# Fitting a minibinder to an Hpt domain

The surface covered by this binder is mostly helical and mixes nonpolar, polar and charged side chains. It belongs to an Hpt domain-containing protein from Hypnocyclicus thermotrophus, and the binder is a 92-residue miniprotein. Every structure and outcome here is computed, with no affinity measured.

Target sequence: MVIIMTNEELKKIFLENNNKILNNLDKNNDNYRQAIHKLCSIAMCFDDDIVIDLSIEIAENKENKKLVKEKLDNLNNYIQINYKNY

Starting binder: LRRRLPRGDRRAERRLLRELREKFRVLRLMALDVDDDDMWPEFFDIGAEVHRVLTSDGDVPVRVIERLIDKVDRLRDELEQIARERERRRRR

Computed backbone of the complex, before any changes:
Amino acid sequence: MVIIMTNEELKKIFLENNNKILNNLDKNNDNYRQAIHKLCSIAMCFDDDIVIDLSIEIAENKENKKLVKEKLDNLNNYIQINYKNY
Amino acid sequence: LRRRLPRGDRRAERRLLRELREKFRVLRLMALDVDDDDMWPEFFDIGAEVHRVLTSDGDVPVRVIERLIDKVDRLRDELEQIARERERRRRR
């Protein structure tokens, strides 16, 4: 099996899913929960302990939307700073 | 204290942790490629457990590592099945 994904592709997928959640925090709780699990799973693929720790915290607190928004903003900022074009 | 195992078991533990890390690395790539919406909650639960085991200071019981490797293996098989089913549908 040949599975290849660049950090740039992974970053793009993550940011797209992050923006979907941030834009829909108040709209659909069932889709929201599924989107949170997907985003946090994509974050685990960075293999970065800080990213993974934040993602677990988000998923454990998904019903607290103020906390989720704060942590998603932090996670988004971290990825843009630390995974920008080298 | 979780580290009451004989020293021979510590070598087995390190070997199992290496196996777990490699298998989960492959699993991440498969999950991103298959991208099945229904499997992401299961992947997350397994991934969170893998992360906790891999970031502990090597004080994880061998049985816990073995059970987790089994979970990773089962999800890998499930993802392979989903991929095969998608290929069959595309041919029709």
């Amino acid at each position: 099996m040949v599975i290849i994904m660049t950090n740039e592709e992974l970053k793009k997928i993550f940011l797209e899913n992050n923006n979907k959640i941030l834009n829909n925090l108040d709209k659909n709780n069932d889709n929201y929960r599924q989107a949170i699990h997907k985003l946090c799973s994509i974050a685990m693929c960075f293999d970065d302990d800080i990213v993974i720790d934040l993602s677990i915290e988000i998923a454990e607190n998904k019903e607290n939307k103020k906390l989720v928004k704060e942590k998603l903003d932090n996670l988004n900022n971290y990825i843009q700073i630390n995974y920008k074009n080298y | 204290l979780r580290r009451r195992l004989p020293r021979g078991d510590r070598r087995a533990e390190r070997r199992l942790l290496r196996e777990l890390r490699e298998k989960f690395r492959v699993l991440r790539l498969m999950a991103l490629d298959v991208d099945d919406d229904d499997m992401w909650p299961e992947f997350f639960d397994i991934g969170a457990e893998v992360h906790r085991v891999l970031t502990s200071d090597g004080d994880v019981p061998v049985r816990v590592i073995e059970r987790l490797i089994d979970k990773v293996d089962r999800l890998r098989d499930e993802l392979e099945q989903i991929a095969r089913e998608r290929e069959r549908r595309r041919r029709r």

Each step applies substitutions to the current lead, initially the starting binder. They are carried forward only if the variant ranks higher.

## Step 1

Problem: Is the D35P, F43Y, F44L variant a predicted improvement over the current lead?

Solution: No, it is a large step backward, with no reliable pose. In the lead, loop residue Asp35 forms a salt bridge with target Lys38. On helix 2, Phe43 rests on target Ser41, and Phe44 on target Cys40, Met44, Ile56 and Ala59. Leucine may underfill that nonpolar patch, but any of the substitutions could be responsible.

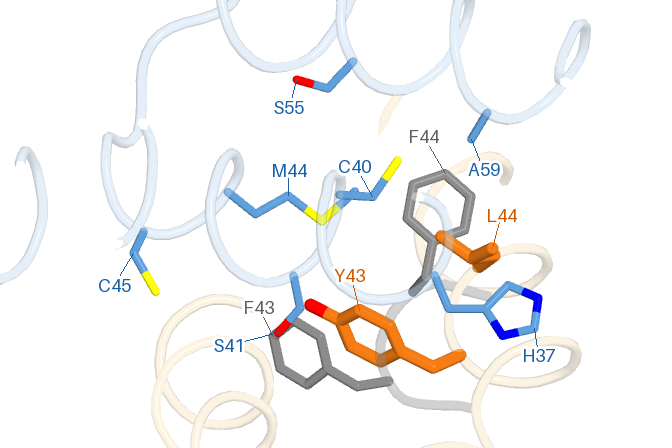
F44L and F43Y near target Cys40, Ser41 and Met44, with old side chains gray, new ones orange and target residues blue. Dashes in these pictures mark polar contacts in a single prediction; the text counts only contacts that most of the models share.

## Step 2

Problem: Where does A48F, H51Y, T55K stand relative to the current lead in predicted binding?

Solution: Behind it. On helix 2, Phe48 adds target Met44 to alanine's contact with Ile56, and Lys55 gains a salt bridge with target Asp49. Tyr51 hydrogen-bonds to Asp49 but gives up histidine's hold on target Asp53 and Ile56. Binder Phe44 also leaves Ile56, suggesting that the larger rings disturb the fit.

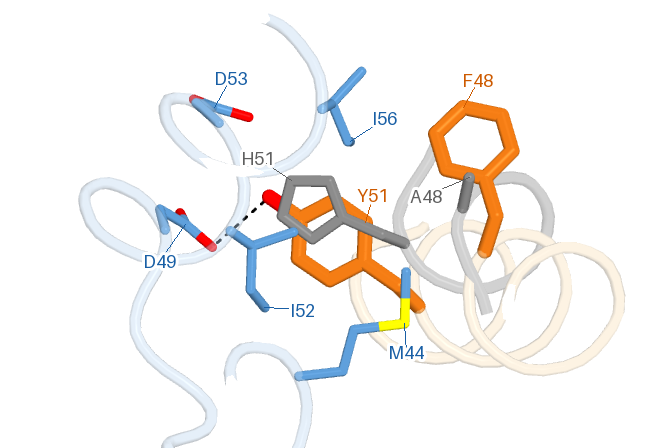
H51Y and A48F beside target Met44, Asp49, Asp53 and Ile56.

## Step 3

Problem: Rank D37N, A48L, R52E against the current lead: which is predicted to bind more strongly?

Solution: The lead. Loop residue 37 loses its backbone hydrogen bond to target Gln34, and reversing the charge at 52 removes a salt bridge with target Glu60. Leu48 reaches target Met44, but binder His51 slips off target Asp49 and Ile56, possibly another sign of crowding.

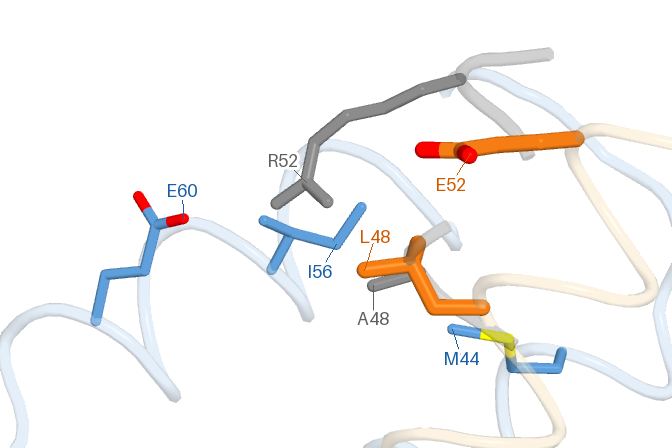
A48L and R52E with target Met44, Ile56 and Glu60.

## Step 4

Problem: Is the modelled binding improved by L29I, M30A, D38R?

Solution: It appears not; little changes, and the lead stays. On helix 1, Ile29 preserves leucine's packing on target Ile3, while Ala30 loses methionine's. Asp38 only grazes target Gln34, and arginine finds no steady partner. The lost contacts seem dispensable in this design.

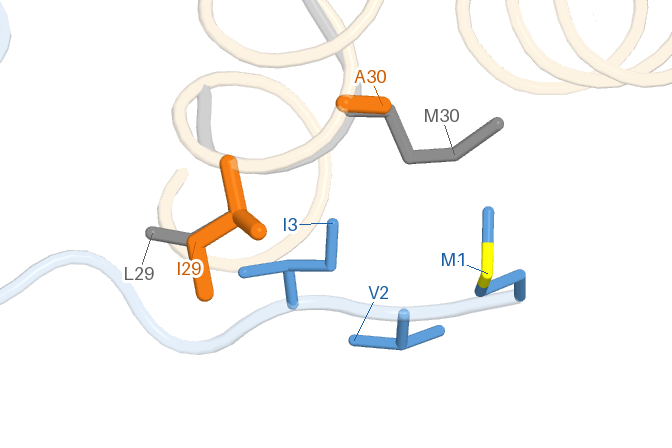
L29I and M30A near target Met1, Val2 and Ile3.

## Step 5

Problem: Does R28H, D35T, F44L improve on the current lead's predicted binding?

Solution: No, it falls far back and cannot be placed confidently. In the lead, Arg28 on helix 1 pairs with target Asp47 and hydrogen-bonds to the backbone of target Met44. Shorter, mostly neutral histidine is unlikely to do both. Asp35's charge and Phe44's ring disappear too, so the cause is unresolved.

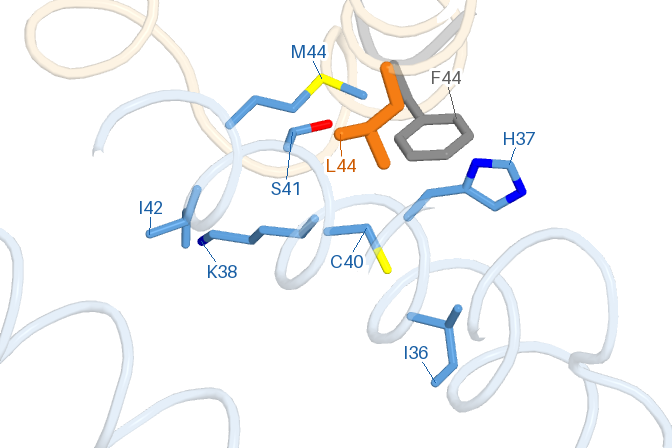
F44L near target Cys40, Ser41 and Met44, with the variant laid onto the earlier design's pose.

## Step 6

Problem: Where do the predictions place D35E, F43Y, A48L relative to the current lead?

Solution: Far behind, without a dependable pose. Glu35 keeps the charge that pairs with target Lys38, yet this does not preserve the complex. Tyr43 adds a hydroxyl to the ring lying against target Ser41, and Leu48 adds bulk beside target Ile56. Either could strain a close fit.

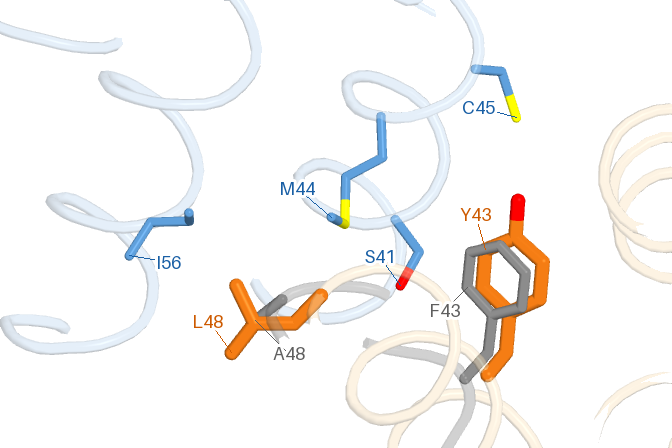
A48L and F43Y with target Ser41, Met44, Cys45 and Ile56.

## Step 7

Problem: Which is expected to bind more strongly, L32M, F43Y, H51S or the current lead?

Solution: The lead, by a wide margin; the variant's placement is uncertain. Leu32 on helix 1 ordinarily sits against target Met5 and Cys45. Serine is probably too short to replace His51 across target Asp49, Ile52, Asp53 and Ile56. F43Y again accompanies a lost pose, though it is never tested alone.

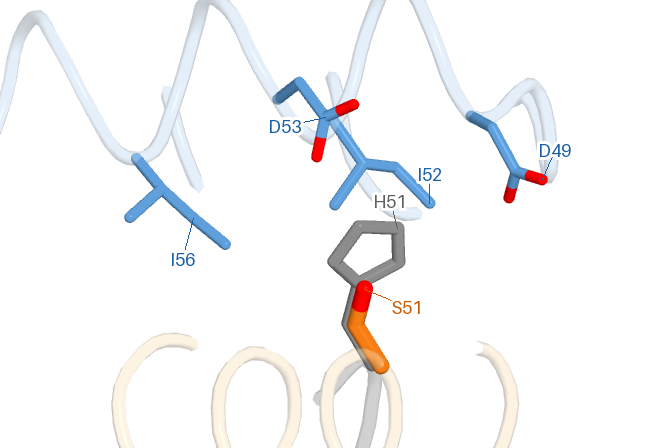
H51S near target Asp49, Ile52, Asp53 and Ile56, with the variant laid onto the earlier design's pose.

## Step 8

Problem: Is the binder predicted to benefit from L29E, D38H, R52N?

Solution: It appears not; the result is much worse, with no trustworthy pose. Glu29 puts a charge where leucine meets nonpolar target Ile3, and Asn52 cannot form arginine's salt bridge with target Glu60. Both are plausible costs. His38 replaces a residue that makes little contact in this lead.

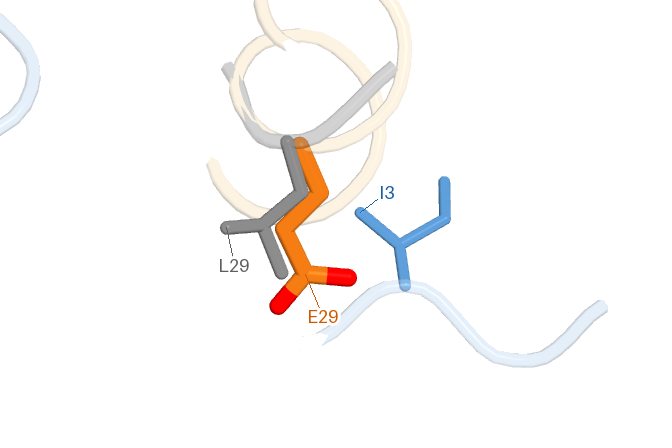
L29E beside target Ile3, with the variant laid onto the earlier design's pose.

## Step 9

Problem: Is L29V, D35N, D37H a computed improvement over the current lead?

Solution: No, it is a major setback, and no convincing pose emerges. Val29 shortens the side chain facing target Ile3. The other substitutions remove negative charges from the loop that meets target Gln34 and Lys38. They might also reshape that loop, but there are no new contacts to check.

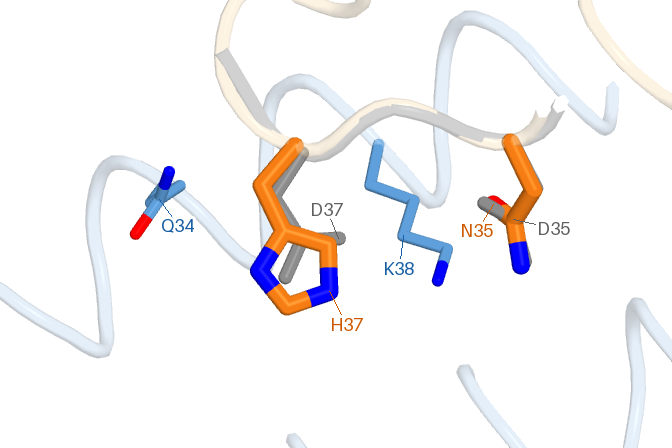
D35N and D37H near target Gln34 and Lys38, with the variant laid onto the earlier design's pose.

## Step 10

Problem: Where does R25D, R28K, D35Q stand against the current lead in predicted binding?

Solution: Ahead, and all three substitutions are carried forward. Lys28 keeps arginine's packing on target Cys45 and salt bridge with Asp47, though not its hydrogen bond to Met44. Gln35 only brushes target Ile13 and Lys38, so the old salt bridge is evidently not essential. Position 25 on helix 1 has no steady contact before or after. Binder Phe43 gains target Cys45, which may help, but the contacts do not fully explain the improvement.

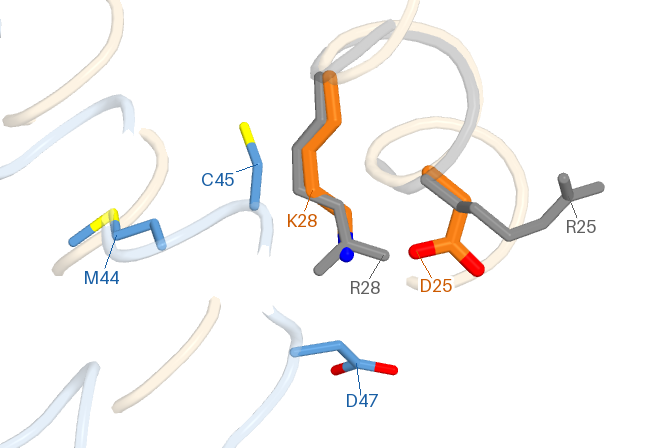
R28K and R25D with target Met44, Cys45 and Asp47.

## Step 11

Problem: Rank K28L, D33E, D38V against the current lead: which binds more strongly in the model?

Solution: The lead, by far. Leu28 touches target Ser41 and Cys45 but cannot pair with Asp47. Glu33 on helix 1 loses aspartate's contact with target Ile3, while position 38 still just skims target Gln34. Binder Leu32 leaves target Leu10 and Cys45. New packing of binder Phe24 on target Met44 does not compensate, perhaps because helix 1 has lost a charged anchor.

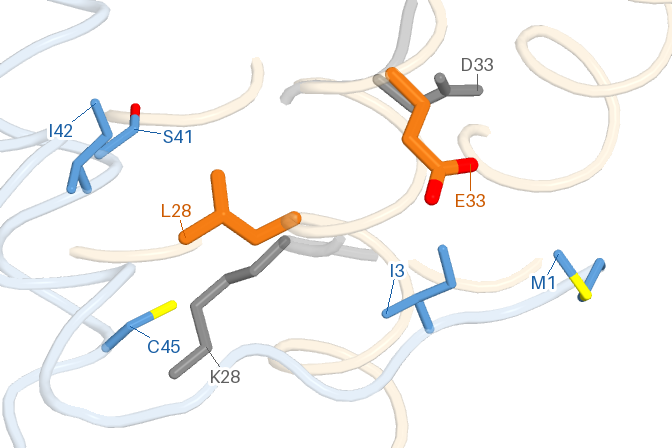
K28L and D33E near target Ile3, Ser41 and Cys45, with the old binder laid onto the new pose.

## Step 12

Problem: Do D33T, D38N and H51N improve predicted binding?

Solution: It appears not; binding worsens. Thr33 keeps target Ile3 and adds Met1, while Asn38 has no steady contact. Asn51 retains only target Ile52, losing Asp49, Ile56 and the hydrogen bond to Asp53. Histidine's ability to both pack and hydrogen-bond seems well suited to this mixed patch.

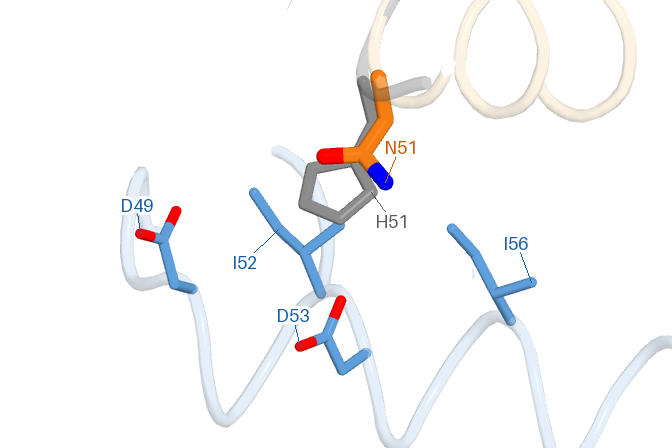
H51N with target Asp49, Ile52, Asp53 and Ile56.

## Step 13

Problem: Is the L1S, D33S, W40H variant a predicted improvement over the current lead?

Solution: Yes, and it becomes the current lead. Position 1 has no steady contact either way, and Ser33 lets go of target Ile3. In the loop, Trp40 packs on target Lys38 and Ser41, whereas His40 only grazes target His37. Binder Asp37 and Pro41 lose contacts, but Asp38 now packs on target Gln34 and hydrogen-bonds to His37, and binder Phe24 reaches target Met44. The smaller ring may let the loop settle differently.

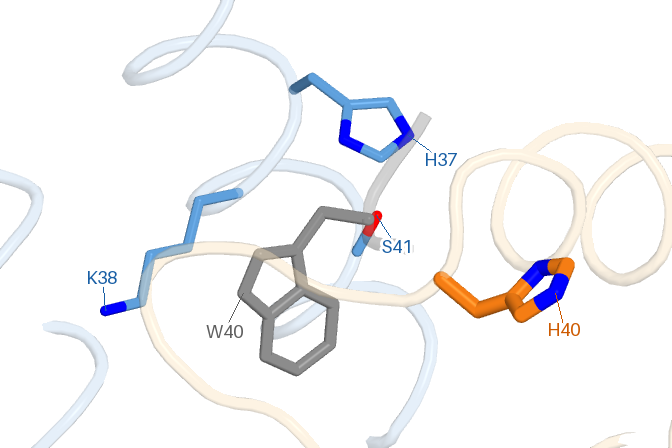
W40H beside target His37, Lys38 and Ser41.

## Step 14

Problem: Where does L5A, H40W, A48V fall relative to the current lead in computed binding?

Solution: Behind it. Restoring Trp40 brings back its packing and the old contacts of binder Asp37 and Pro41, while undoing the gains at Asp38 and Phe24. This reversal suggests that position 40 controls the loop's arrangement. Val48 also adds bulk against target Met44, so tryptophan cannot take sole blame. Position 5 makes no steady contact.

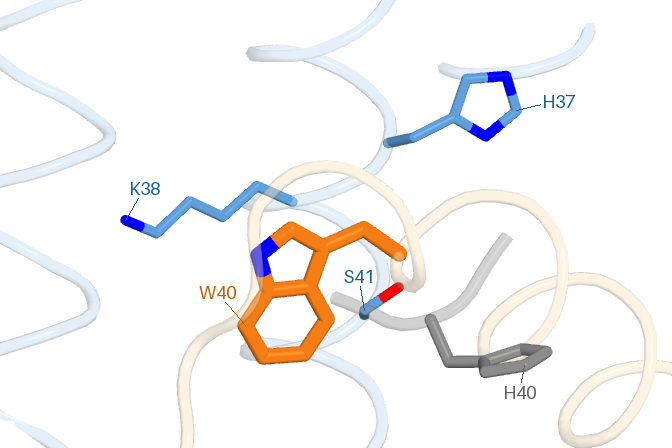
H40W beside target His37, Lys38 and Ser41.

## Step 15

Problem: Which is predicted to bind more strongly, D38R, D77P, R91A or the current lead?

Solution: The lead. Asp38 hydrogen-bonds to target His37 and the backbone of Lys38, and arginine holds neither. D38R is tolerated in step 4, where aspartate is hardly engaged, so its cost probably depends on the loop's arrangement. Positions 77 and 91 on helix 3 have no steady target contact, though proline could disrupt that helix.

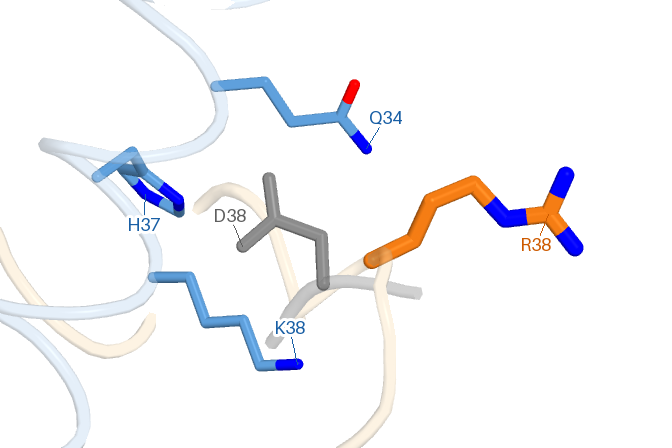
D38R with target Gln34, His37 and Lys38.

## Step 16

Problem: Is the binder improved, in prediction, by S33A, D37L, D38E?

Solution: It appears not; it loses ground. Ala33 regains target Ile3, but Leu37 drops aspartate's faint contacts with target Gln34 and Lys38. Glu38 keeps its charge yet loses all steady contact, suggesting that aspartate's shorter reach matters for hydrogen bonding here.

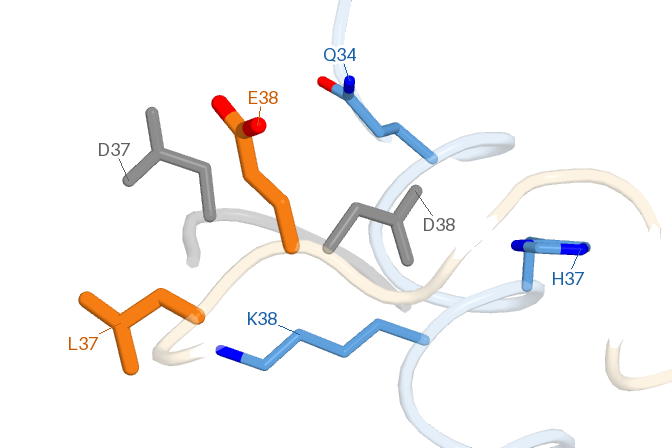
D38E and D37L near target Gln34, His37 and Lys38.

## Step 17

Problem: Is L32I, M39I, A48L expected to bind better than the current lead?

Solution: No, it is far worse. Ile32 keeps target Met5 and Cys45, loop residue Ile39 adds target Ile42 to Ser41, and Leu48 adds target Met44. However, binder Phe24 leaves Met44, and Asp38 loses its hydrogen bonds. The extra packing may come at the price of a shifted interface.

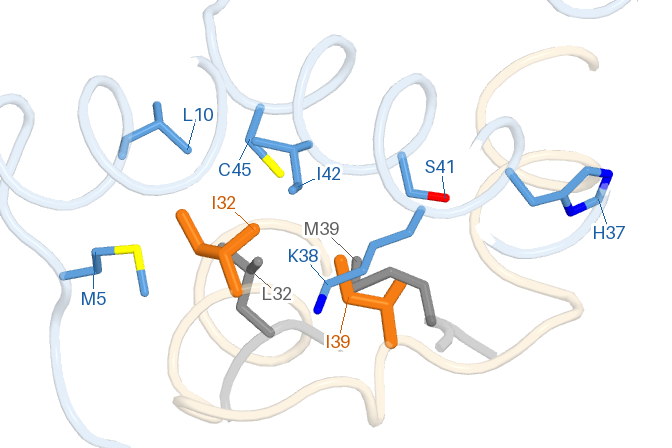
L32I and M39I near target Met5, Ser41, Ile42 and Cys45.

## Step 18

Problem: Where does M39Q, P41N, F43W stand relative to the current lead in modelled binding?

Solution: Well behind. Gln39 loses methionine's packing on target Ser41. Asn41 hydrogen-bonds to target His37, which proline barely reaches, and Trp43 keeps phenylalanine's partners while bonding to the backbone of target Ser41. Yet binder Asp38 loses target Gln34 and His37, and Phe24 loses target Met44. A larger ring or a more flexible loop may displace them.

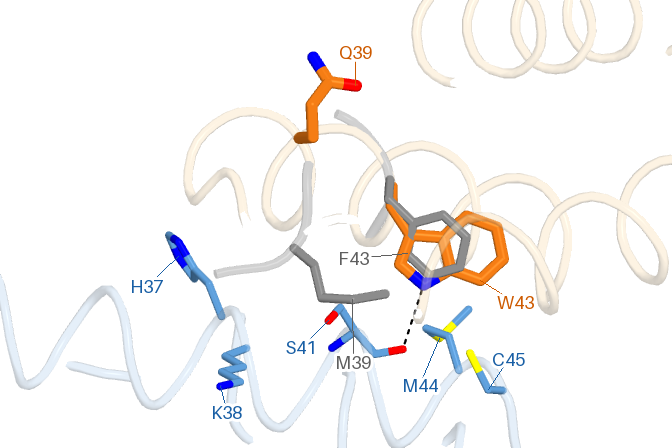
F43W and M39Q near target Ser41, Met44 and Cys45.

## What this target wants

The best design comes from step 13 and carries L1S, R25D, R28K, D33S, D35Q and W40H. It ranks far above the start, with a confidently predicted interface.

Final binder: SRRRLPRGDRRAERRLLRELREKFDVLKLMALSVQDDDMHPEFFDIGAEVHRVLTSDGDVPVRVIERLIDKVDRLRDELEQIARERERRRRR

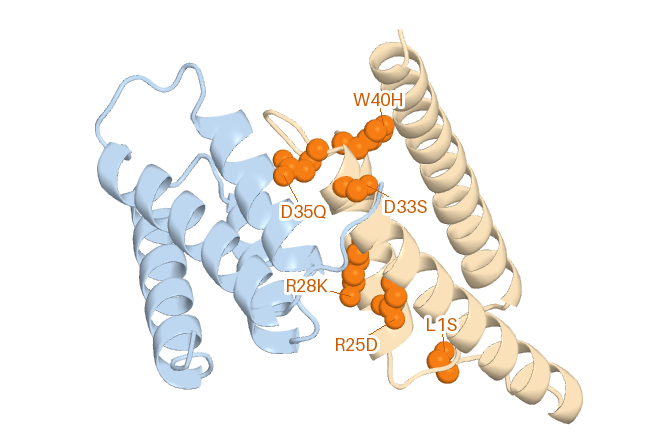
The final complex, with the target pale blue, the binder pale orange and side chains that differ from the start shown as orange spheres.

Because substitutions always come in groups, preferences at single positions are inferences. The predictions favor a nonpolar center, with binder Phe43 and Phe44 covering target Cys40, Ser41, Met44, Cys45 and Ile56, supported by binder Phe24, Leu32 and Met39. They favor a small Ala48 against target Ile56, His51 between target Ile52 and Asp53, and a long, positively charged side chain at 28 near target Cys45 and Asp47. In the loop, they favor histidine over tryptophan at 40, together with a short Asp38 that hydrogen-bonds to target His37 and the backbone of Lys38.

The changes to avoid, on these predictions, are enlarging position 48, replacing Phe43, Phe44 or His51, and adding contacts that pull Asp38 away from its partners.